# Side-chain replacements in a minibinder against dihydrofolate reductase

The target is dihydrofolate reductase from Bacteroidota, an enzyme that reduces dihydrofolate to tetrahydrofolate.

Target sequence: MEKCTIVAVADNLAIGKNNALLWHISEDLQYFKKQTLGCPVIMGFMTFKSLGSRPLPKRKNIVISIFPWPDAPDNITIVDSLDAAYKAAEEVCDGTPGAPEKCFVMGGAYTYAEAMSSVDKLYITHVHVSIEDADVYFPEIDPKVWEEESRSETHKDPETGYEFEFTVYKRR

Starting minibinder, 67 residues: SHRMTFARFRREVLAMLETPSRDELLDEANNWYRAQAKKLSPADAAELKQMVLDLGEEVTRWFKENQ

A model of the two together, with the target as the first chain:
């Protein structure tokens, strides 16, 4: 199973403020869906709450929380650690024909930071803007550790005017 | 020790009860526990987990009483 991170980051590595996305970029949302569809997705509790407590369709939703959660949806998997999340994802990424080969860590900031030491690839959407009042940030992408495997052409979001690229990094 | 480290963290959480939501405080405690548990034996991690769960009940009770 290939372990991946997926995130959109500003030039200053900002990823969120007050448990909300910094922007709405339709093409990035479609890219996220395309990359993750059919794959297990791993997230922290507050990231799941930011989805309105609704599981992402057609993906195994794995949420990391140690606390009792009596009102949790029936169709999510709750685990107490990132290692347990990876084990739960392997139940789907089991090597059978047609099974997904990847799982995706999709936030929040603590889970992104914890996963940096274990993931094989980073799916990074670089959004060319600086967000000065953000309160959550993605870790530094150290070029001594991470090699750019691919980078898309520059896209422009018609709603915001923001330019962005889809980039994939692999661990050296 | 992890018990002294927990005692400091508990004081910080309880000092914040009037500001953040219950869910945000529990998530902060969850993430704090995850960071501490990596440094501990399985037995010490299990003990710390129960301390953090007990704190979560204390926080939940406070929010029920102060809604």
């Amino acid at each position: 199973m290939e372990k991946c991170t997926i995130v959109a980051v500003a030039d200053n590595l900002a990823i969120g403020k007050n448990n909300a996305l910094l922007w709405h970029i339709s093409e990035d949302l479609q890219y996220f869906k395309k990359q993750t569809l059919g794959c297990p997705v791993i997230m922290g509790f507050m990231t799941f709450k930011s989805l309105g407590s609704r599981p992402l369709p057609k993906r195994k939703n794995i949420v990391i929380s140690i606390f009792p959660w009596p009102d949790a949806p029936d169709n999510i998997t709750i685990v107490d650690s990132l290692d347990a999340a990876y084990k739960a994802a392997e139940e789907v990424c089991d090597g059978t024909p047609g099974a997904p080969e990847k799982c995706f860590v999709m936030g929040g900031a603590y889970t992104y930071a914890e996963a940096m030491s274990s993931v094989d690839k980073l799916y990074i959407t670089h959004v060319h803007v600086s967000i000065e009042d953000a309160d959550v940030y993605f870790p530094e992408i150290d070029p001594k550790v991470w090699e750019e495997e691919s980078r898309s052409e520059t896209h422009k979001d018609p709603e915001t005017g923001y330019e962005f690229e889809f980039t994939v990094y692999k661990r050296r | 020790s992890h018990r002294m480290t927990f005692a400091r963290f508990r004081r910080e959480v309880l000092a914040m009860l009037e500001t953040p939501s219950r869910d945000e405080l529990l998530d902060e405690a969850n993430n704090w526990y995850r960071a501490q548990a990596k440094k501990l034996s399985p037995a010490d991690a299990a003990e710390l987990k129960q301390m953090v769960l007990d704190l979560g009940e204390e926080v939940t009770r406070w929010f029920k009483e102060n809604q």

The site on the target includes a loop carrying Ile66 and Phe67, the adjoining strand residues Ile64 and Ser65, and helical patches around Phe45 and Tyr110. The binder faces it with helices 2 and 3. All structures and outcomes here are computed, not measured. Each variant is built on the best design so far and compared with it.

## p.Lys38Met + p.Lys49Arg

The pair p.Lys38Met + p.Lys49Arg is predicted to be deleterious. Binder Lys38, in helix 2, forms a salt bridge with target Glu114, which the uncharged methionine only grazes. In helix 3, binder Arg49 preserves the bridge to target Asp80 but loses the lysine's contact with Ile66. Either replacement could be responsible, and neither is kept.

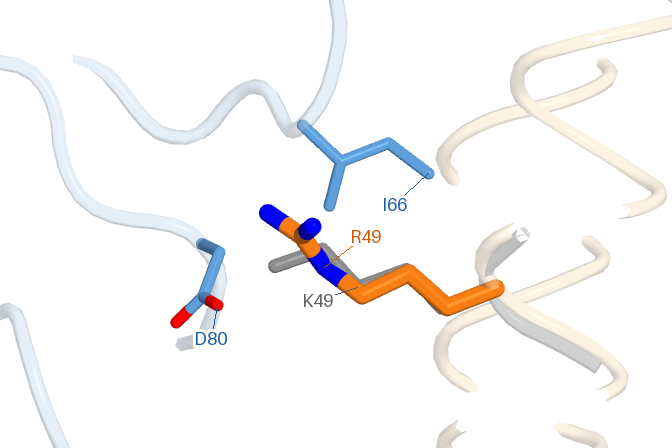
The p.Lys49Arg replacement, with the old side chain gray, the new one orange, and target Ile66 and Asp80 blue. Each close-up shows one of several predicted models, with close polar atoms joined by dashes; some don't hold up in repeat predictions, and the text doesn't count them.

## p.Glu24Asp + p.Arg34Phe

Combining p.Glu24Asp + p.Arg34Phe in helix 2 gives a predicted loss. Binder Glu24 originally hydrogen-bonds to target Asn19. Binder Arg34 lies against target Ile64 and Tyr110, hydrogen-bonds to Thr111 and pairs with Glu114. A shorter acid and an uncharged ring may forfeit the polar links, but the variant cannot be placed reliably on the target. It is discarded.

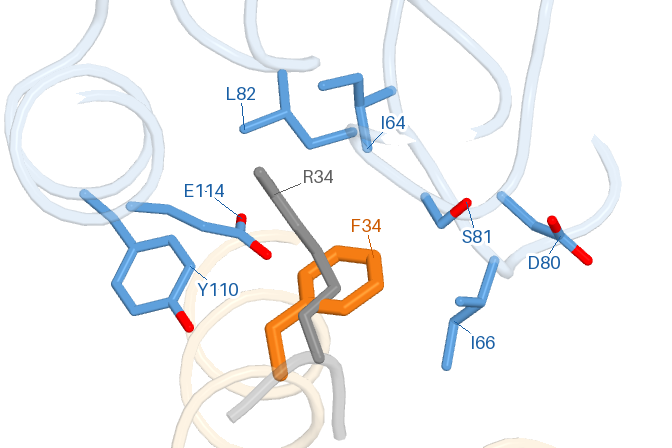
Binder p.Arg34Phe with target residues including Ile64, Tyr110 and Glu114.

## p.Ala29Leu

The replacement p.Ala29Leu is predicted to be neutral. Both side chains touch target Phe67 from helix 2, but with leucine present, binder Val52 loses contact with that ring. One hydrophobic contact may simply be traded for another, and the starting design stands.

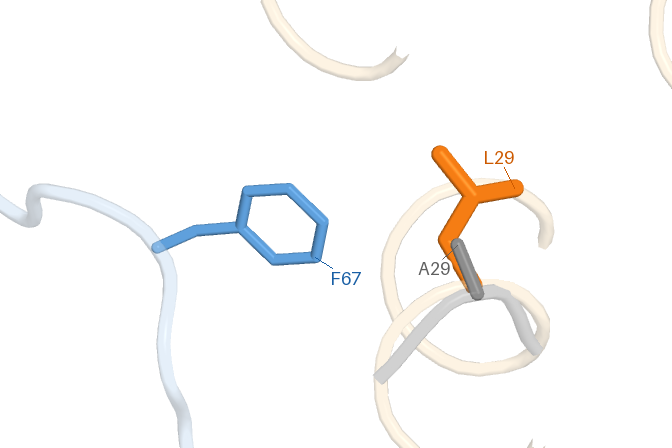
Binder p.Ala29Leu beside target Phe67.

## p.Ala35Tyr

In silico, p.Ala35Tyr is tolerated without benefit. Either residue rests against target Tyr110 from helix 2 and hydrogen-bonds to it through the binder's backbone. That bond needs no particular side chain, which may explain the indifference. Alanine stays.

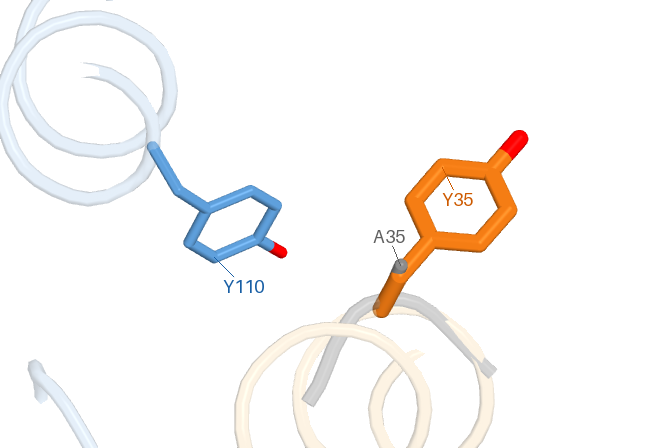
Binder p.Ala35Tyr beside target Tyr110.

## p.Asp23Glu + p.Leu26Met

The variant p.Asp23Glu + p.Leu26Met underperforms in silico and is dropped. Early in helix 2, binder residue 23 still meets target Phe45 and forms a salt bridge with target Lys49, while binder residue 26 still touches target Phe67. These unchanged contacts do not explain the loss.

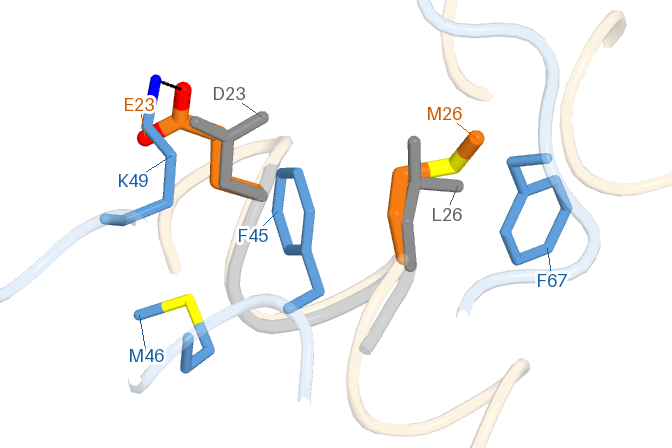
Binder p.Asp23Glu + p.Leu26Met with target Phe45, Met46, Lys49 and Phe67.

## p.Asn31Trp + p.Gly56Ile

Together, p.Asn31Trp + p.Gly56Ile are predicted to be severely damaging. Binder Asn31 in helix 2 originally contacts target Tyr110, and binder Gly56 in helix 3 just brushes target Phe67. No dependable arrangement of the new complex emerges. Added bulk at either position may crowd the interface or the binder's own helices, and both replacements are rejected.

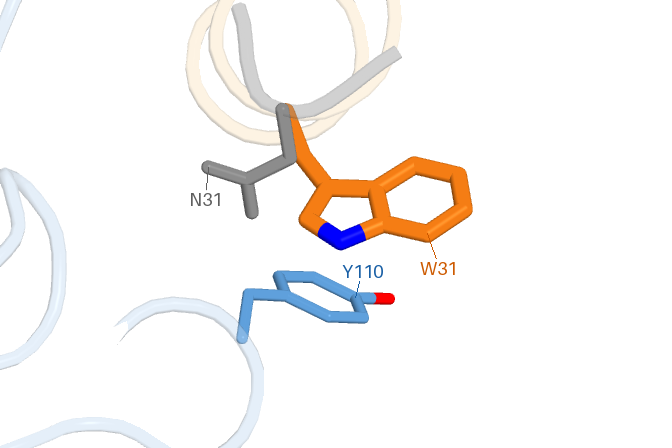
Binder p.Asn31Trp with target Tyr110.

## p.Leu26Tyr

With p.Leu26Tyr, the design is expected to be a weaker binder. Tyrosine contacts target Phe67 as leucine does, so the cause is not evident. Leucine's compact, nonpolar branch may fit the ring better, and it is retained.

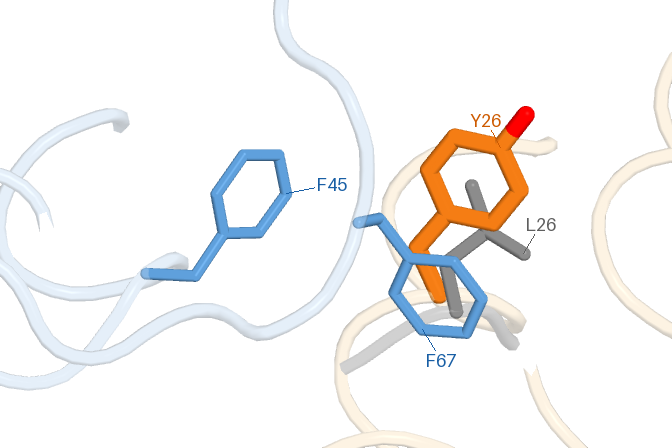
Binder p.Leu26Tyr near target Phe45 and Phe67.

## p.Asp23Tyr

The predicted effect of p.Asp23Tyr is neutral. The aspartate's salt bridge to target Lys49 disappears, while tyrosine lies against both that lysine and target Phe45. Packing by the ring plausibly offsets the lost charge pair. The starting design remains the best so far.

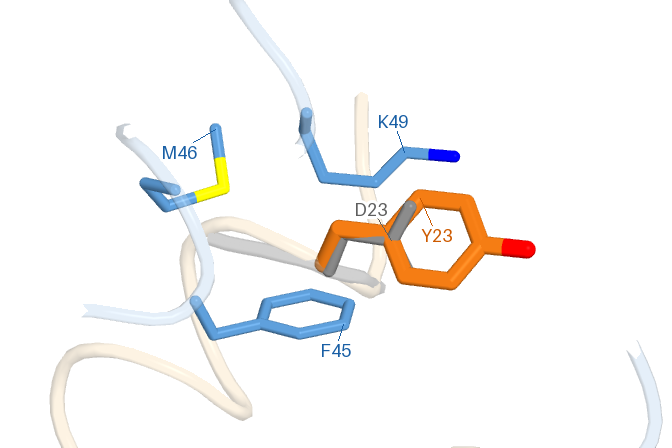
Binder p.Asp23Tyr with target Phe45, Met46 and Lys49.

## p.Glu28Ile + p.Ala29Met

The variant p.Glu28Ile + p.Ala29Met outperforms the starting design in silico and becomes the best design so far. In helix 2, binder residue 28 has no persistent target contact before or after, whereas Met29 takes over alanine's contact with target Phe67. Flexible methionine may mold itself to the ring, or isoleucine may act within the binder, but their contributions cannot be separated.

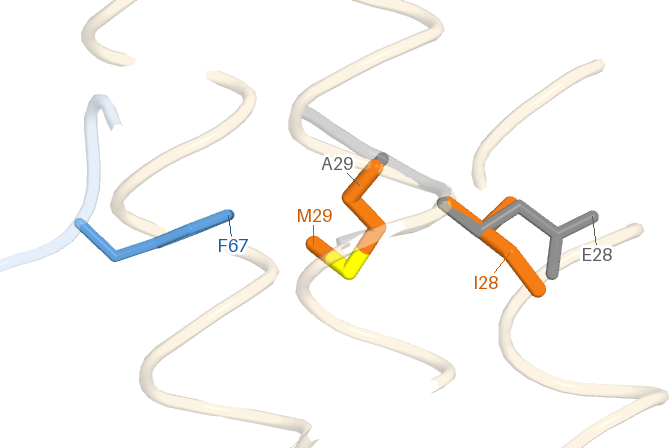
Binder p.Glu28Ile + p.Ala29Met with target Phe67.

## p.Asp27Val

Introducing p.Asp27Val causes a large predicted loss. In helix 2, valine keeps the aspartate's contact with target Met46 and also reaches Phe45. Elsewhere, binder Asn30 loses its hydrogen bond to the target Ile64 backbone, and binder Leu53 parts from target Ile66. The β-branched valine, a poor helix former, may alter how the binder sits. Aspartate is kept.

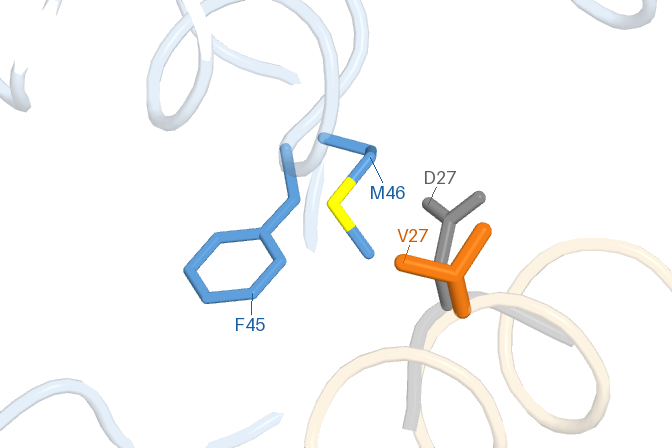
Binder p.Asp27Val beside target Phe45 and Met46.

## p.Val52Lys

The replacement p.Val52Lys is predicted to be strongly deleterious and is rejected. Binder Val52, in helix 3, nestles against target Ile66 and Phe67. Burying a charge beside these nonpolar groups is probably costly, although the modelled complex is too uncertain to show where the lysine goes.

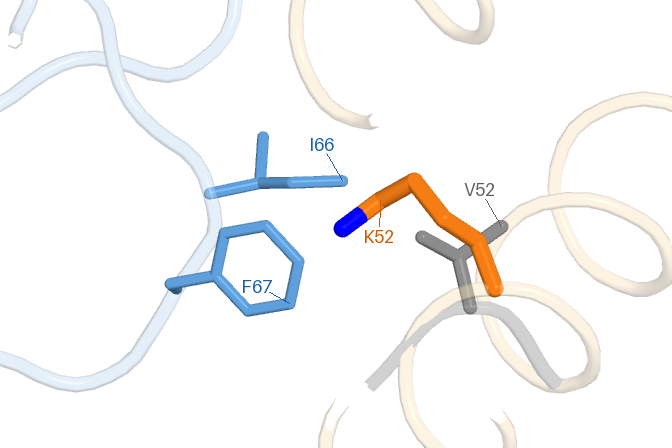
Binder p.Val52Lys with target Ile66 and Phe67.

## p.Met29Phe

Against the best design so far, p.Met29Phe underperforms in silico. Contact with target Phe67 persists, but neighboring binder Asn30 exchanges its hydrogen bond to the target Ile64 backbone for one to Ser65. A rigid ring may be harder to accommodate here than methionine, which stays.

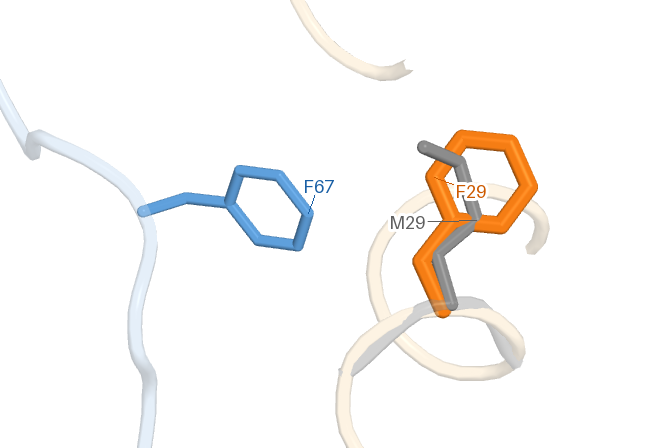
Binder p.Met29Phe beside target Phe67.

## p.Asn30Arg

A design carrying p.Asn30Arg is expected to be a much weaker binder. From helix 2, binder Asn30 hydrogen-bonds to the backbone of target Ile64 and Ile66 and touches Ser65 and Phe67. Arginine gives up those backbone bonds, bonds to target Ser65 and extends to Phe45. Binder Asp23 shifts from target Phe45 to Met46, and binder Leu53 loses target Ile66. The space seems too small for arginine, and the variant is set aside.

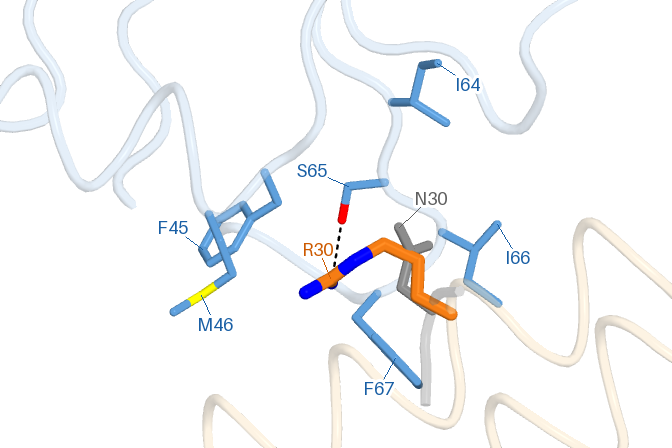
Binder p.Asn30Arg with target Phe45, Met46 and Ile64 through Phe67.

## p.Ala7Arg

In helix 1, p.Ala7Arg is predicted to be tolerated, with no gain. Neither side chain makes lasting contact with the target, consistent with a position outside the interface. The replacement is not adopted.

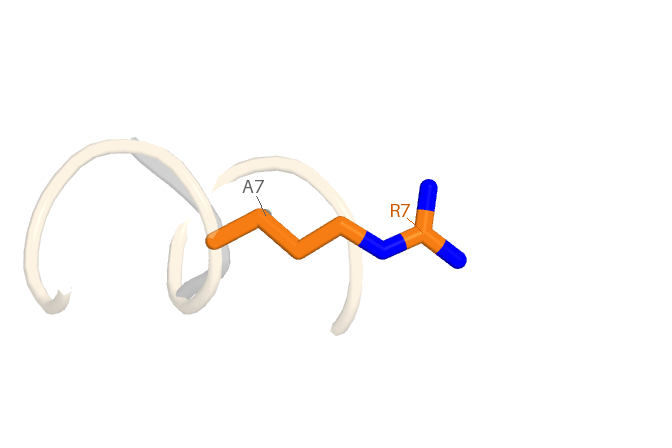
Binder p.Ala7Arg, with no target residue close enough to draw.

## p.Asn30Ser

The replacement p.Asn30Ser is predicted to be beneficial and is carried forward. Serine retains the hydrogen bond to the target Ile66 backbone and the contact with Phe67, while releasing Ile64 and Ser65. Binder Asp27 now reaches target Phe45. Meanwhile, binder Arg34 loses its bond to target Thr111, and binder Lys49 and Val52 lose touch with target Ile66 and Phe67, respectively. A smaller polar residue may let helix 2 settle more comfortably against the loop, outweighing those losses.

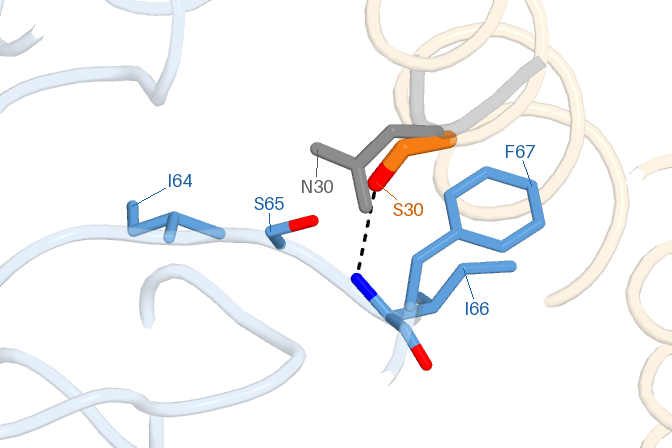
Binder p.Asn30Ser with target Ile64, Ser65, Ile66 and Phe67.

## p.Pro20Lys

Adding p.Pro20Lys brings a predicted gain, and this variant becomes the best design so far. Neither residue at this binder loop position engages the target steadily, so direct contacts offer no explanation. Removing proline's backbone constraint might relax the approach to helix 2.

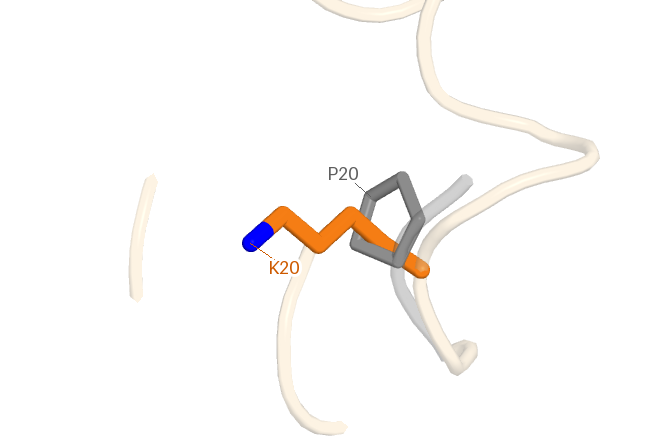
Binder p.Pro20Lys, with no target residue near enough to show.

## p.Ser30Glu

The variant p.Ser30Glu is predicted to be deleterious. Glutamate keeps a hydrogen bond to the target Ile66 backbone and spreads across Ser65, Ile66 and Phe67. Binder Arg34 regains target Thr111, and binder Val52 switches from target Ile66 to Phe67. However, binder Glu24 and Asp27 lose contact with target Met46 and Phe45, respectively. The longer, charged side chain may lift that end of helix 2, and serine is retained.

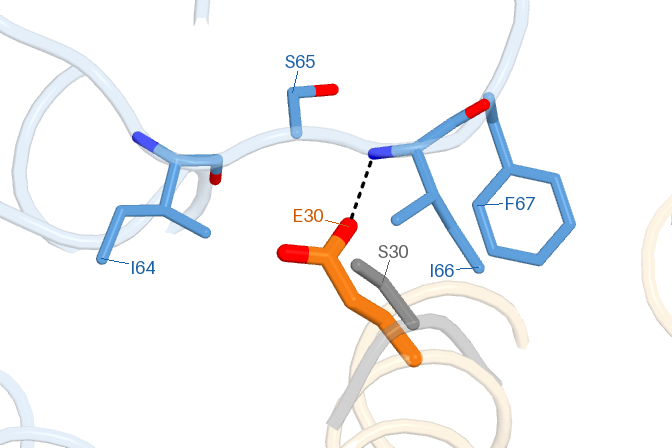
Binder p.Ser30Glu with target Ile64, Ser65, Ile66 and Phe67.

## The resulting design

The overall best design carries p.Pro20Lys + p.Glu28Ile + p.Ala29Met + p.Asn30Ser. It outperforms the starting design by a wide margin in silico, and its interface is predicted with confidence.

Final sequence: SHRMTFARFRREVLAMLETKSRDELLDIMSNWYRAQAKKLSPADAAELKQMVLDLGEEVTRWFKENQ

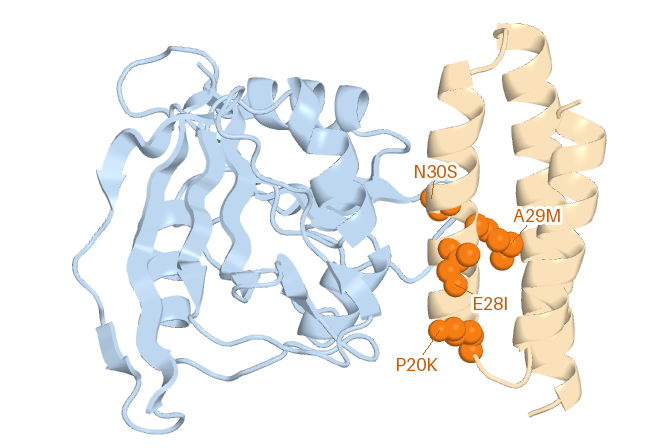
The final complex, with the target pale blue, the binder pale orange and side chains that differ from the start as orange spheres.

## What this target wants from a binder

The predictions favor a hydrophobic cradle for target Ile66 and Phe67, built from binder Leu26, Met29, Tyr33, Val52 and Leu53. Beside it, binder position 30 does best with a small polar residue that hydrogen-bonds to the target backbone: serine surpasses asparagine and glutamate, while arginine falls far below asparagine.

Around this center, the favored models pair binder Asp23 with target Lys49, binder Arg34 and Lys38 with target Glu114, and binder Lys49 with target Asp80. Binder Glu24 bonds to target Asn19, binder Asp27 meets target Phe45 and Met46, and binder Asn31 and Ala35 meet target Tyr110. Tyrosine is tolerated at binder position 23 or 35 but adds nothing. Away from the contact surface, the predictions favor binder Lys20, while Ile28 is supported only in combination with Met29.

On the binder, the predictions argue most strongly against lysine at 52, valine at 27, arginine at 30 and combined bulk at 31 and 56. They also disfavor the aromatic rings tried at 26 and 29 and the paired replacements that remove a positive charge facing target Glu114. Overall, they appear to reward a good fit more than simply reaching additional target residues.